The target is a bacterial DUF1805 domain-containing protein, possibly just one domain of it: MGRRAVAVGSGLGGGREMPAGACRAAGVWGMEARGRRGRIKEDCSRRRQLSRRSPIMALPHSENRTLEFDGGQAIGTTHQWPGGQYCAIHTANGLVGCGIYDIRSANEFSLAVAIARGTPAKPLREPEDLFDAKILEVSNAAEALGVKTGMTGREAVETLLAAK

The starting design is a 63-residue minibinder: QKELILLRIRGYFFQVTDNITTVVFELDYEDKKGKKYRKYKPLTLYNGNIDQLEKFIDKILKQ

Folding the sequences together gives this model.
Amino acid sequence: MGRRAVAVGSGLGGGREMPAGACRAAGVWGMEARGRRGRIKEDCSRRRQLSRRSPIMALPHSENRTLEFDGGQAIGTTHQWPGGQYCAIHTANGLVGCGIYDIRSANEFSLAVAIARGTPAKPLREPEDLFDAKILEVSNAAEALGVKTGMTGREAVETLLAAK
Amino acid sequence: QKELILLRIRGYFFQVTDNITTVVFELDYEDKKGKKYRKYKPLTLYNGNIDQLEKFIDKILKQ
């Protein structure tokens, strides 16, 4: 109900957080959602913290690399930020990711996502770790393309690459 | 029913390819008792689809 966040809290004012197609660097933006009372004025000190750049070490980063499959190329990624990390394999038709992904959100936005989960003995930290990992959840869009639970990550990627 | 109050949305943007970008949303919540929760939700954007990004943010704000 009164959940409207303060739209600008990341220090760039009216600048939208648009993905930059030419930039490989990660970006950060944020907004305060606690605007139910005094949200603008009382957040000045917190807003200064938010609008002031995080320490340089807090900037997120990623590594991307091309992975070859029978059906073509995909992009394996590892992403890191102060609060966590994950890996994924992206195709033009959808992705295979680790447990940070949420099938409900994927379905709400018609995204083709297949989720694998690691174990303590075989954590998922690099995209290659997904190759032999078992797919446990599949979004509706991914299922429509032929991805099924029980596949390996490699099989799921091949299925996504073959889809038309 | 559970009521979580959204306190903050922060997004970490990662360029995967020229046509694929991932945003990891960091969502901070608080329940009625003041207990804090933090959740992460990634979103993959294809071909700079700003409408998808805005709809995703709007969905988060509506809970």

The binder's first strand pairs with the target backbone at G27, W29, M31 and A33, then places side chains against a surface that includes target I75, T77, H79 and W81. Its other strands reach target Y86, I100 and Y101, and its helix meets target F109. All structures and binding effects here are predictions, not measurements, and may be mistaken. Each round makes substitutions in the incumbent, the best binder so far.

Round 1 tries F14→I, which is predicted to bind worse. Binder F14 rests among target A26, P60, H61, S62, H79 and W81, whereas the variant has no reliable placement. A shorter, branched side chain probably cannot replace a flat ring among these aromatic neighbors.

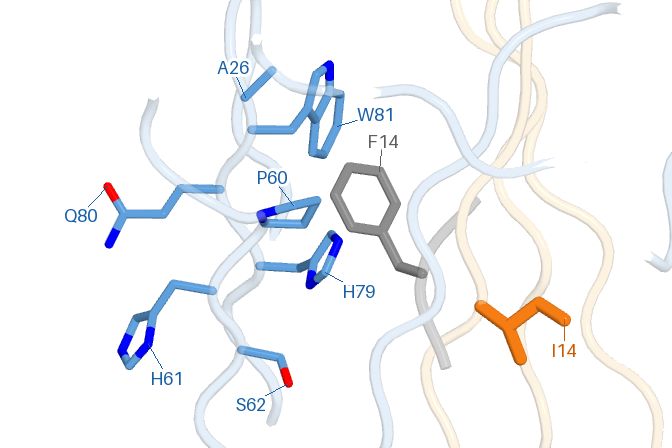
F14→I near target P60, H79 and W81, with the old side chain gray, the new one orange and target residues blue. These views use one predicted model apiece and draw its polar contacts as dashes; a bond that most other predictions lack is treated as absent in the text.

Round 2 combines Y46→Q, D58→E and Q63→H, and predicted binding is worse. Binder Y46 only grazes target T91, A92, G94 and L95, and the other two positions make no lasting contact. That does little to explain why the docking becomes uncertain.

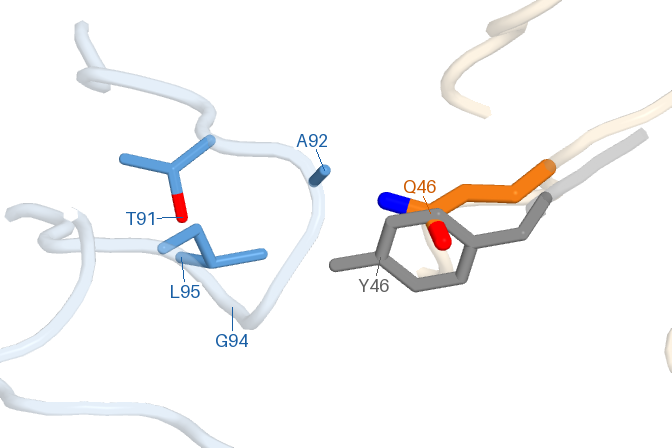
Y46→Q beside target T91, A92, G94 and L95.

With F56→M in round 3, predicted binding is about the same, so F56 stays. Methionine leans on target F109 as the ring did, suggesting that either hydrophobic side chain serves. The binder shifts and its E30 gains a salt bridge to target R34, without net benefit.

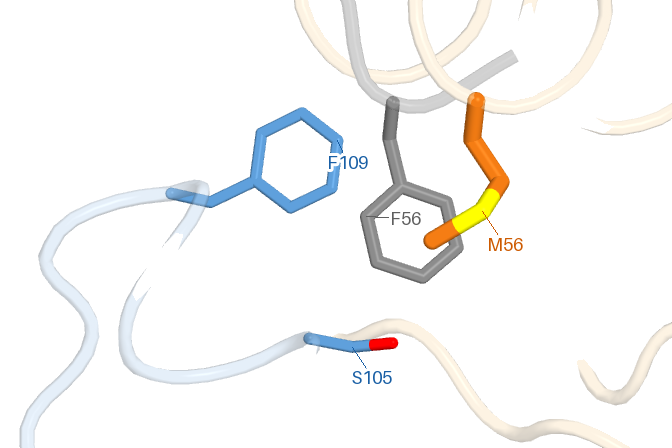
F56→M with target S105 and F109.

Round 4, L6→P, leaves predicted binding essentially unchanged and is not kept. Leucine's packing against target A33 dwindles to a light touch on A33 and R34, and binder I50 leaves target M18. Both original contacts seem dispensable.

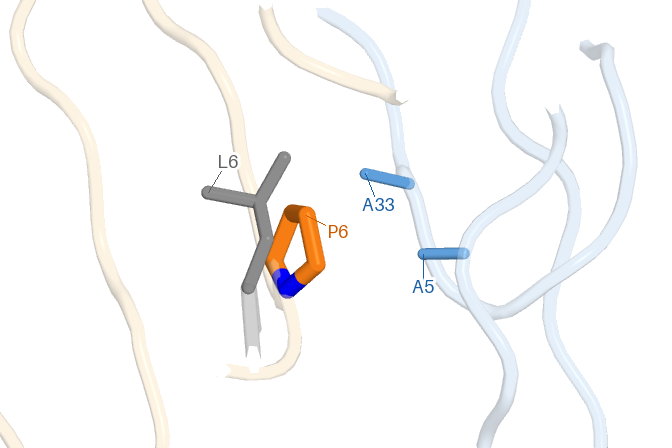
L6→P near target A5 and A33.

L61→E, in round 5, is predicted to bind about as well as the incumbent, which stays. Neither side chain holds a target contact, which may be why the charge is tolerated. A shift brings binder I57 against target M31.

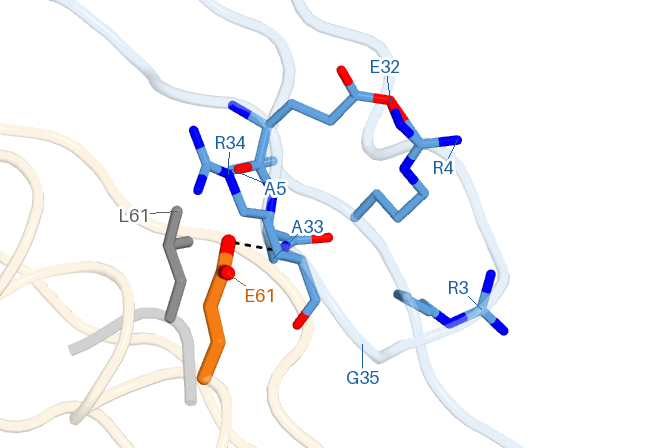
L61→E with target E32, A33 and R34.

Round 6 pairs R10→T with L61→Y for no real change in predicted binding, and neither is retained. The tyrosine reaches target A33, but threonine only skims target V28, where arginine packed, and binder I50 loses target M18 as the pose moves. Gains and losses may cancel.

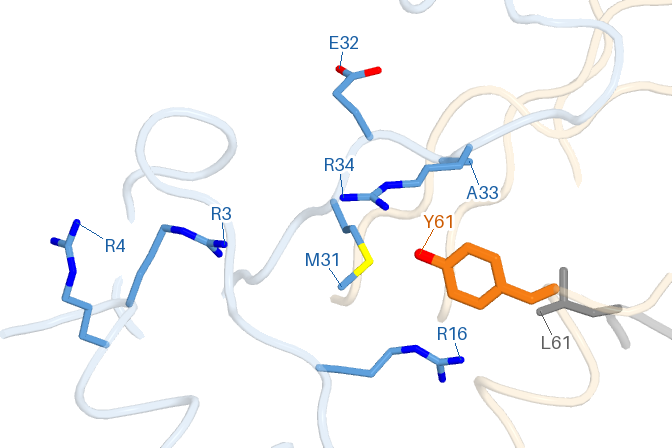
L61→Y near target M31, A33 and R34.

In round 7, G11→M, P42→R and Y46→F give a design predicted to bind worse. Binder G11 pairs with the backbone of target W29, P42 sits against target I100 and Y101, and Y46 is peripheral. No convincing complex emerges. Crowding at the strand or charge at a hydrophobic patch could be responsible.

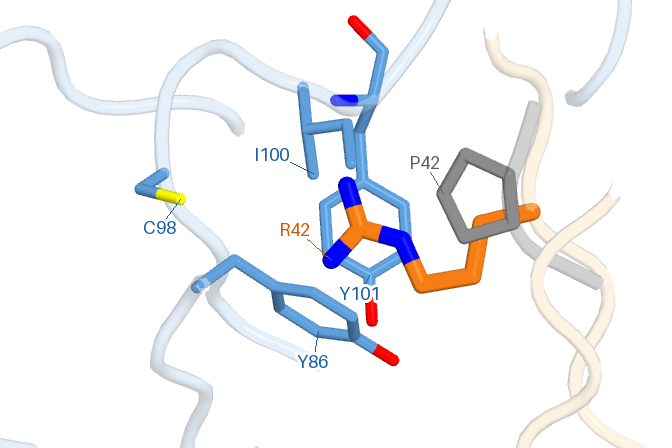
P42→R laid onto the earlier pose, near target Y86, I100 and Y101.

Round 8 brings G11→P, I20→L and F56→Y, and the prediction is worse binding, with no settled pose. Proline lacks an amide hydrogen and could disrupt pairing with target W29. However, binder I20's contact with target H90 and F56's with target F109 are also at stake.

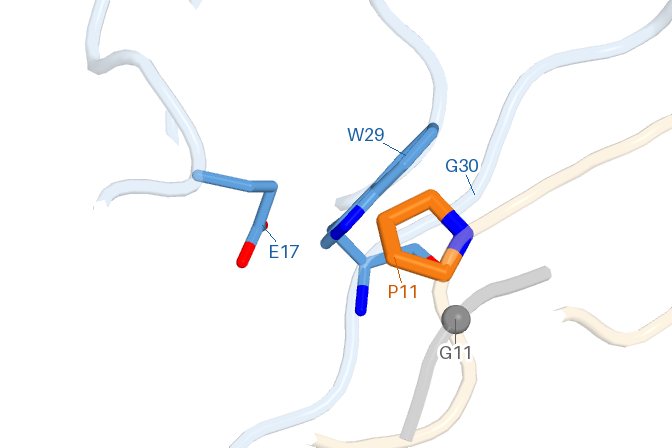
G11→P overlaid on the earlier pose, with target E17, W29 and G30.

The round 9 variant, L6→F, F14→I and L53→F, is predicted to bind worse and cannot be placed with confidence. In the incumbent, L6 meets target A33 and L53 has no steady partner. Losing the F14 ring beside target H79 and W81 may suffice, given round 1.

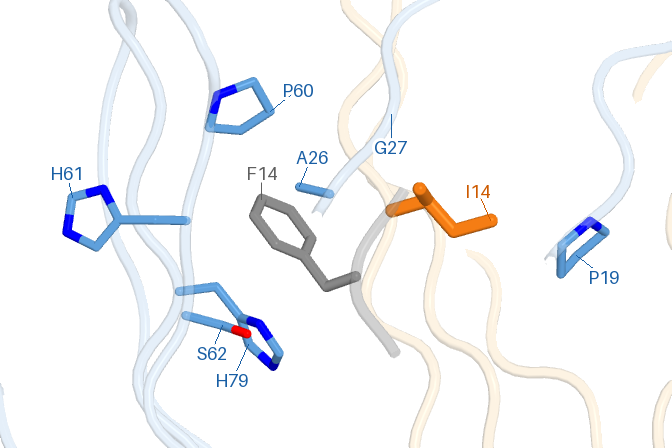
F14→I superimposed on the earlier pose, near target P60, S62 and H79.

Round 10 tests F14→Y with Y46→N, and predicted binding worsens. The docking is too uncertain to assign new contacts. The space by target S62 and H79 may not accept an added hydroxyl, though replacing the lightly engaged binder Y46 could also matter.

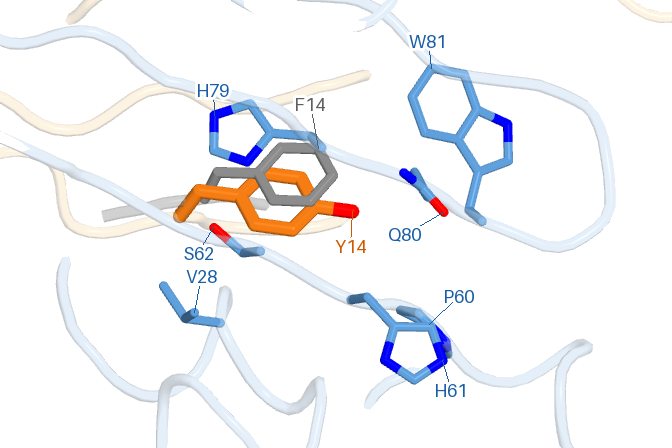
F14→Y among target P60, S62, H79 and W81.

R8→Y and V16→Y make up round 11, which is predicted to bind worse. Binder R8 only brushes the target strand, while V16 nestles against target I75, T77 and H90 and hydrogen-bonds through its backbone to target N64. Tyrosine may be too large there, but no dependable pose confirms it.

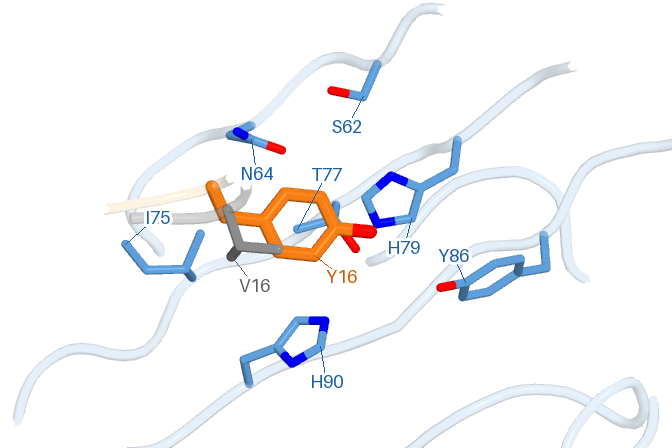
V16→Y laid onto the earlier pose, with target N64, I75, T77 and H90.

Round 12 introduces I5→F, Y12→D and P42→H, with worse predicted binding and no clear placement. Binder I5 has no regular contact, but Y12 covers target V28, P60, W81 and P82, a largely nonpolar surface likely to suit aspartate poorly. Histidine may also disturb packing at target I100 and Y101.

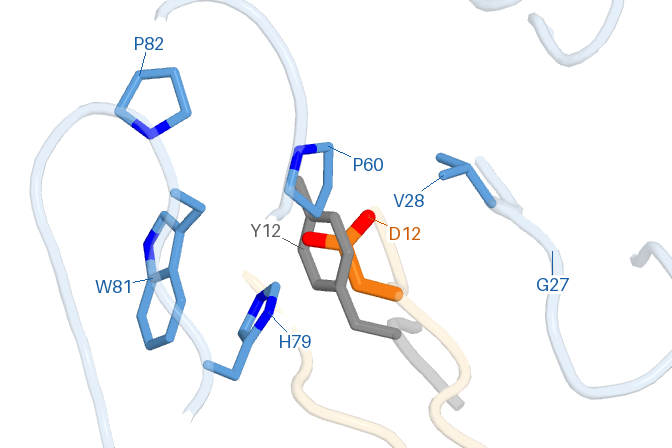
Y12→D near target V28, P60, W81 and P82.

In round 13, I5→T and Q52→L give a design predicted to bind better, and it becomes the incumbent. Where glutamine grazed target L111, leucine packs against target F109, a plausible hydrophobic gain. Binder T5 now brushes target R34, which forms a salt bridge with binder E30, while binder I20 leaves target H90. The two substitutions' contributions cannot be separated.

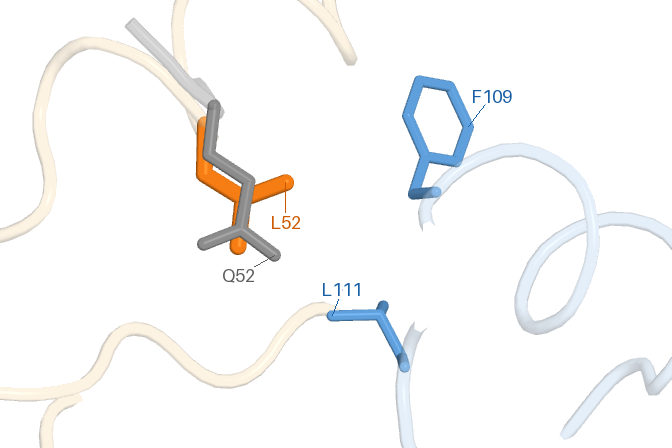
Q52→L beside target F109 and L111.

Round 14 adds V24→M, I50→Y and D51→E. The result is predicted to bind far better, and all three carry forward. Methionine keeps valine's contacts with target W81 and Y86 and extends to P60. Binder position 50 trades target P19 and A20 for M18 and A22, while position 51 stays unengaged. As the pose shifts, binder L7 loses packing with target R34, and Y12 with target W81 and P82. The larger side chains may fill the interface better, but none is tested alone.

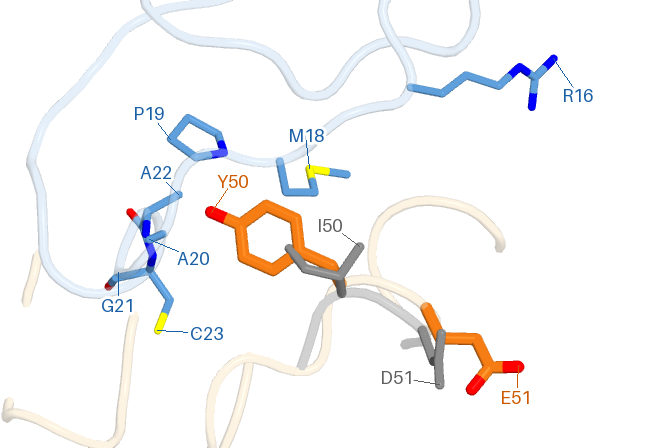
I50→Y and D51→E near target M18, P19, A20 and A22.

Round 15 tries R10→K, which is predicted to bind far worse, so arginine stays. Both side chains merely skim target W29 and G30, and local contacts explain little. The binder moves, gaining packing at target W81, P82 and I100 but separating its V16 from target H90, which might contribute.

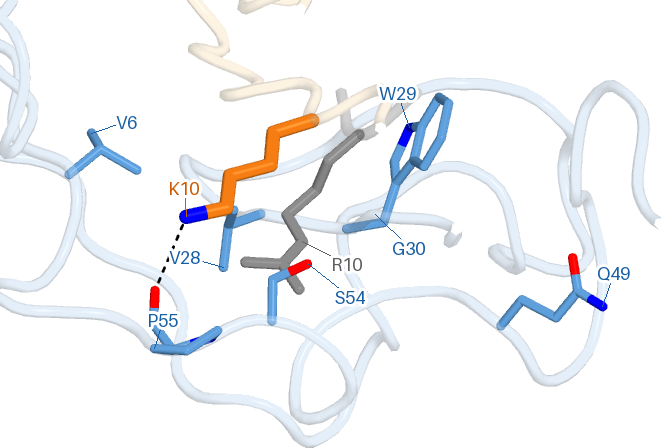
R10→K with target W29, G30 and Q49.

With E3→D in round 16, predicted binding is better, making this the incumbent. The shorter acid gives up a salt bridge to target R37 and finds no new partner. The benefit probably comes from the accompanying shift: binder I9 now pairs with the backbone of target A33, and binder R10 lies against target E32 and M57, although binder I57 leaves target W29.

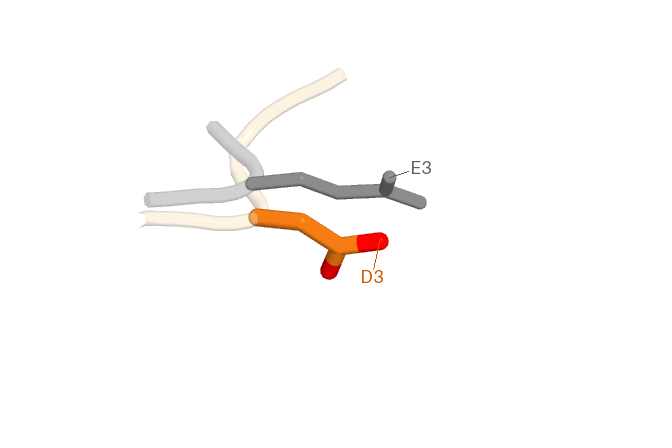
E3→D with the old binder laid onto the new pose and no target residue near enough to draw.

I9→V, in round 17, is predicted to bind far worse and is dropped. Isoleucine packs against target A33 and I40, whereas valine sits on target W29 and pairs with M31. The strand slips back two residues to its starting alignment, and binder R10 loses target M57 and its salt bridge to target E32. Isoleucine's extra carbon may help hold the newer alignment.

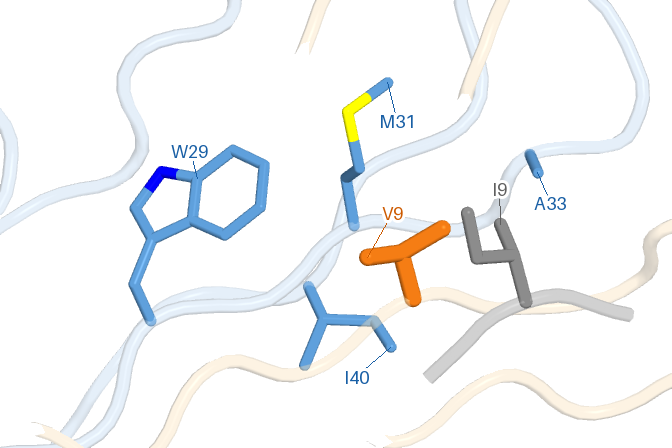
I9→V among target W29, M31, A33 and I40.

Round 18 combines M24→A and F56→P, and predicted binding is far worse, with no trustworthy pose. Alanine probably falls short of target W81 and Y86, which methionine covers. Proline removes the ring facing target F109 and may kink the binder's helix. Either could account for the loss.

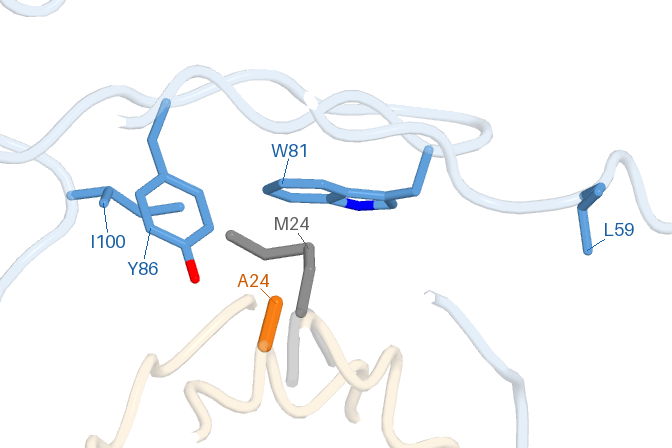
M24→A near target L59, W81, Y86 and I100.

The best design overall comes from round 16. It carries E3→D, I5→T, V24→M, I50→Y, D51→E and Q52→L, has a confidently modelled interface, and is predicted to bind far better than the start.

Its sequence is: QKDLTLLRIRGYFFQVTDNITTVMFELDYEDKKGKKYRKYKPLTLYNGNYELLEKFIDKILKQ

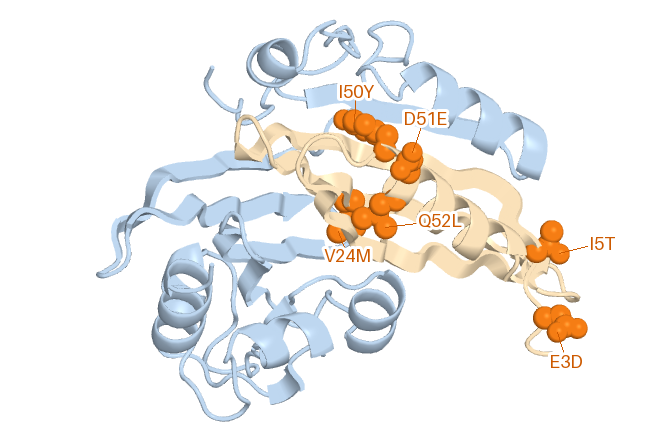
The final complex, with the target pale blue, the binder pale orange and side chains that differ from the start as orange spheres.

For this target, the predictions favor a binder strand whose L7, I9, G11, F13 and Q15 pair with the backbones of target G35, A33, M31, W29 and G27, respectively. Along that strand, they favor isoleucine at 9 against target I40, arginine at 10 opposite target E32, phenylalanine at 14 by target H79, and a compact valine at 16 against target I75, T77 and H90.

Beyond the strand, the favored design covers target W81 and Y86 with binder M24, target I100 and Y101 with P42, and target F109 with L52 and F56, where methionine also appears acceptable at 56. Binder Y50 ends up against target R48, and binder E54 and K59 form salt bridges with target R48 and E108.

The predictions argue against F14→I, I9→V and R10→K, mild as those swaps look. Less certainly, since the evidence comes from combined substitutions, they discourage bulk at binder positions 11 and 16, proline at 11 or 56, alanine at 24, replacing Y46, and charged or strongly polar side chains at 12 and 42.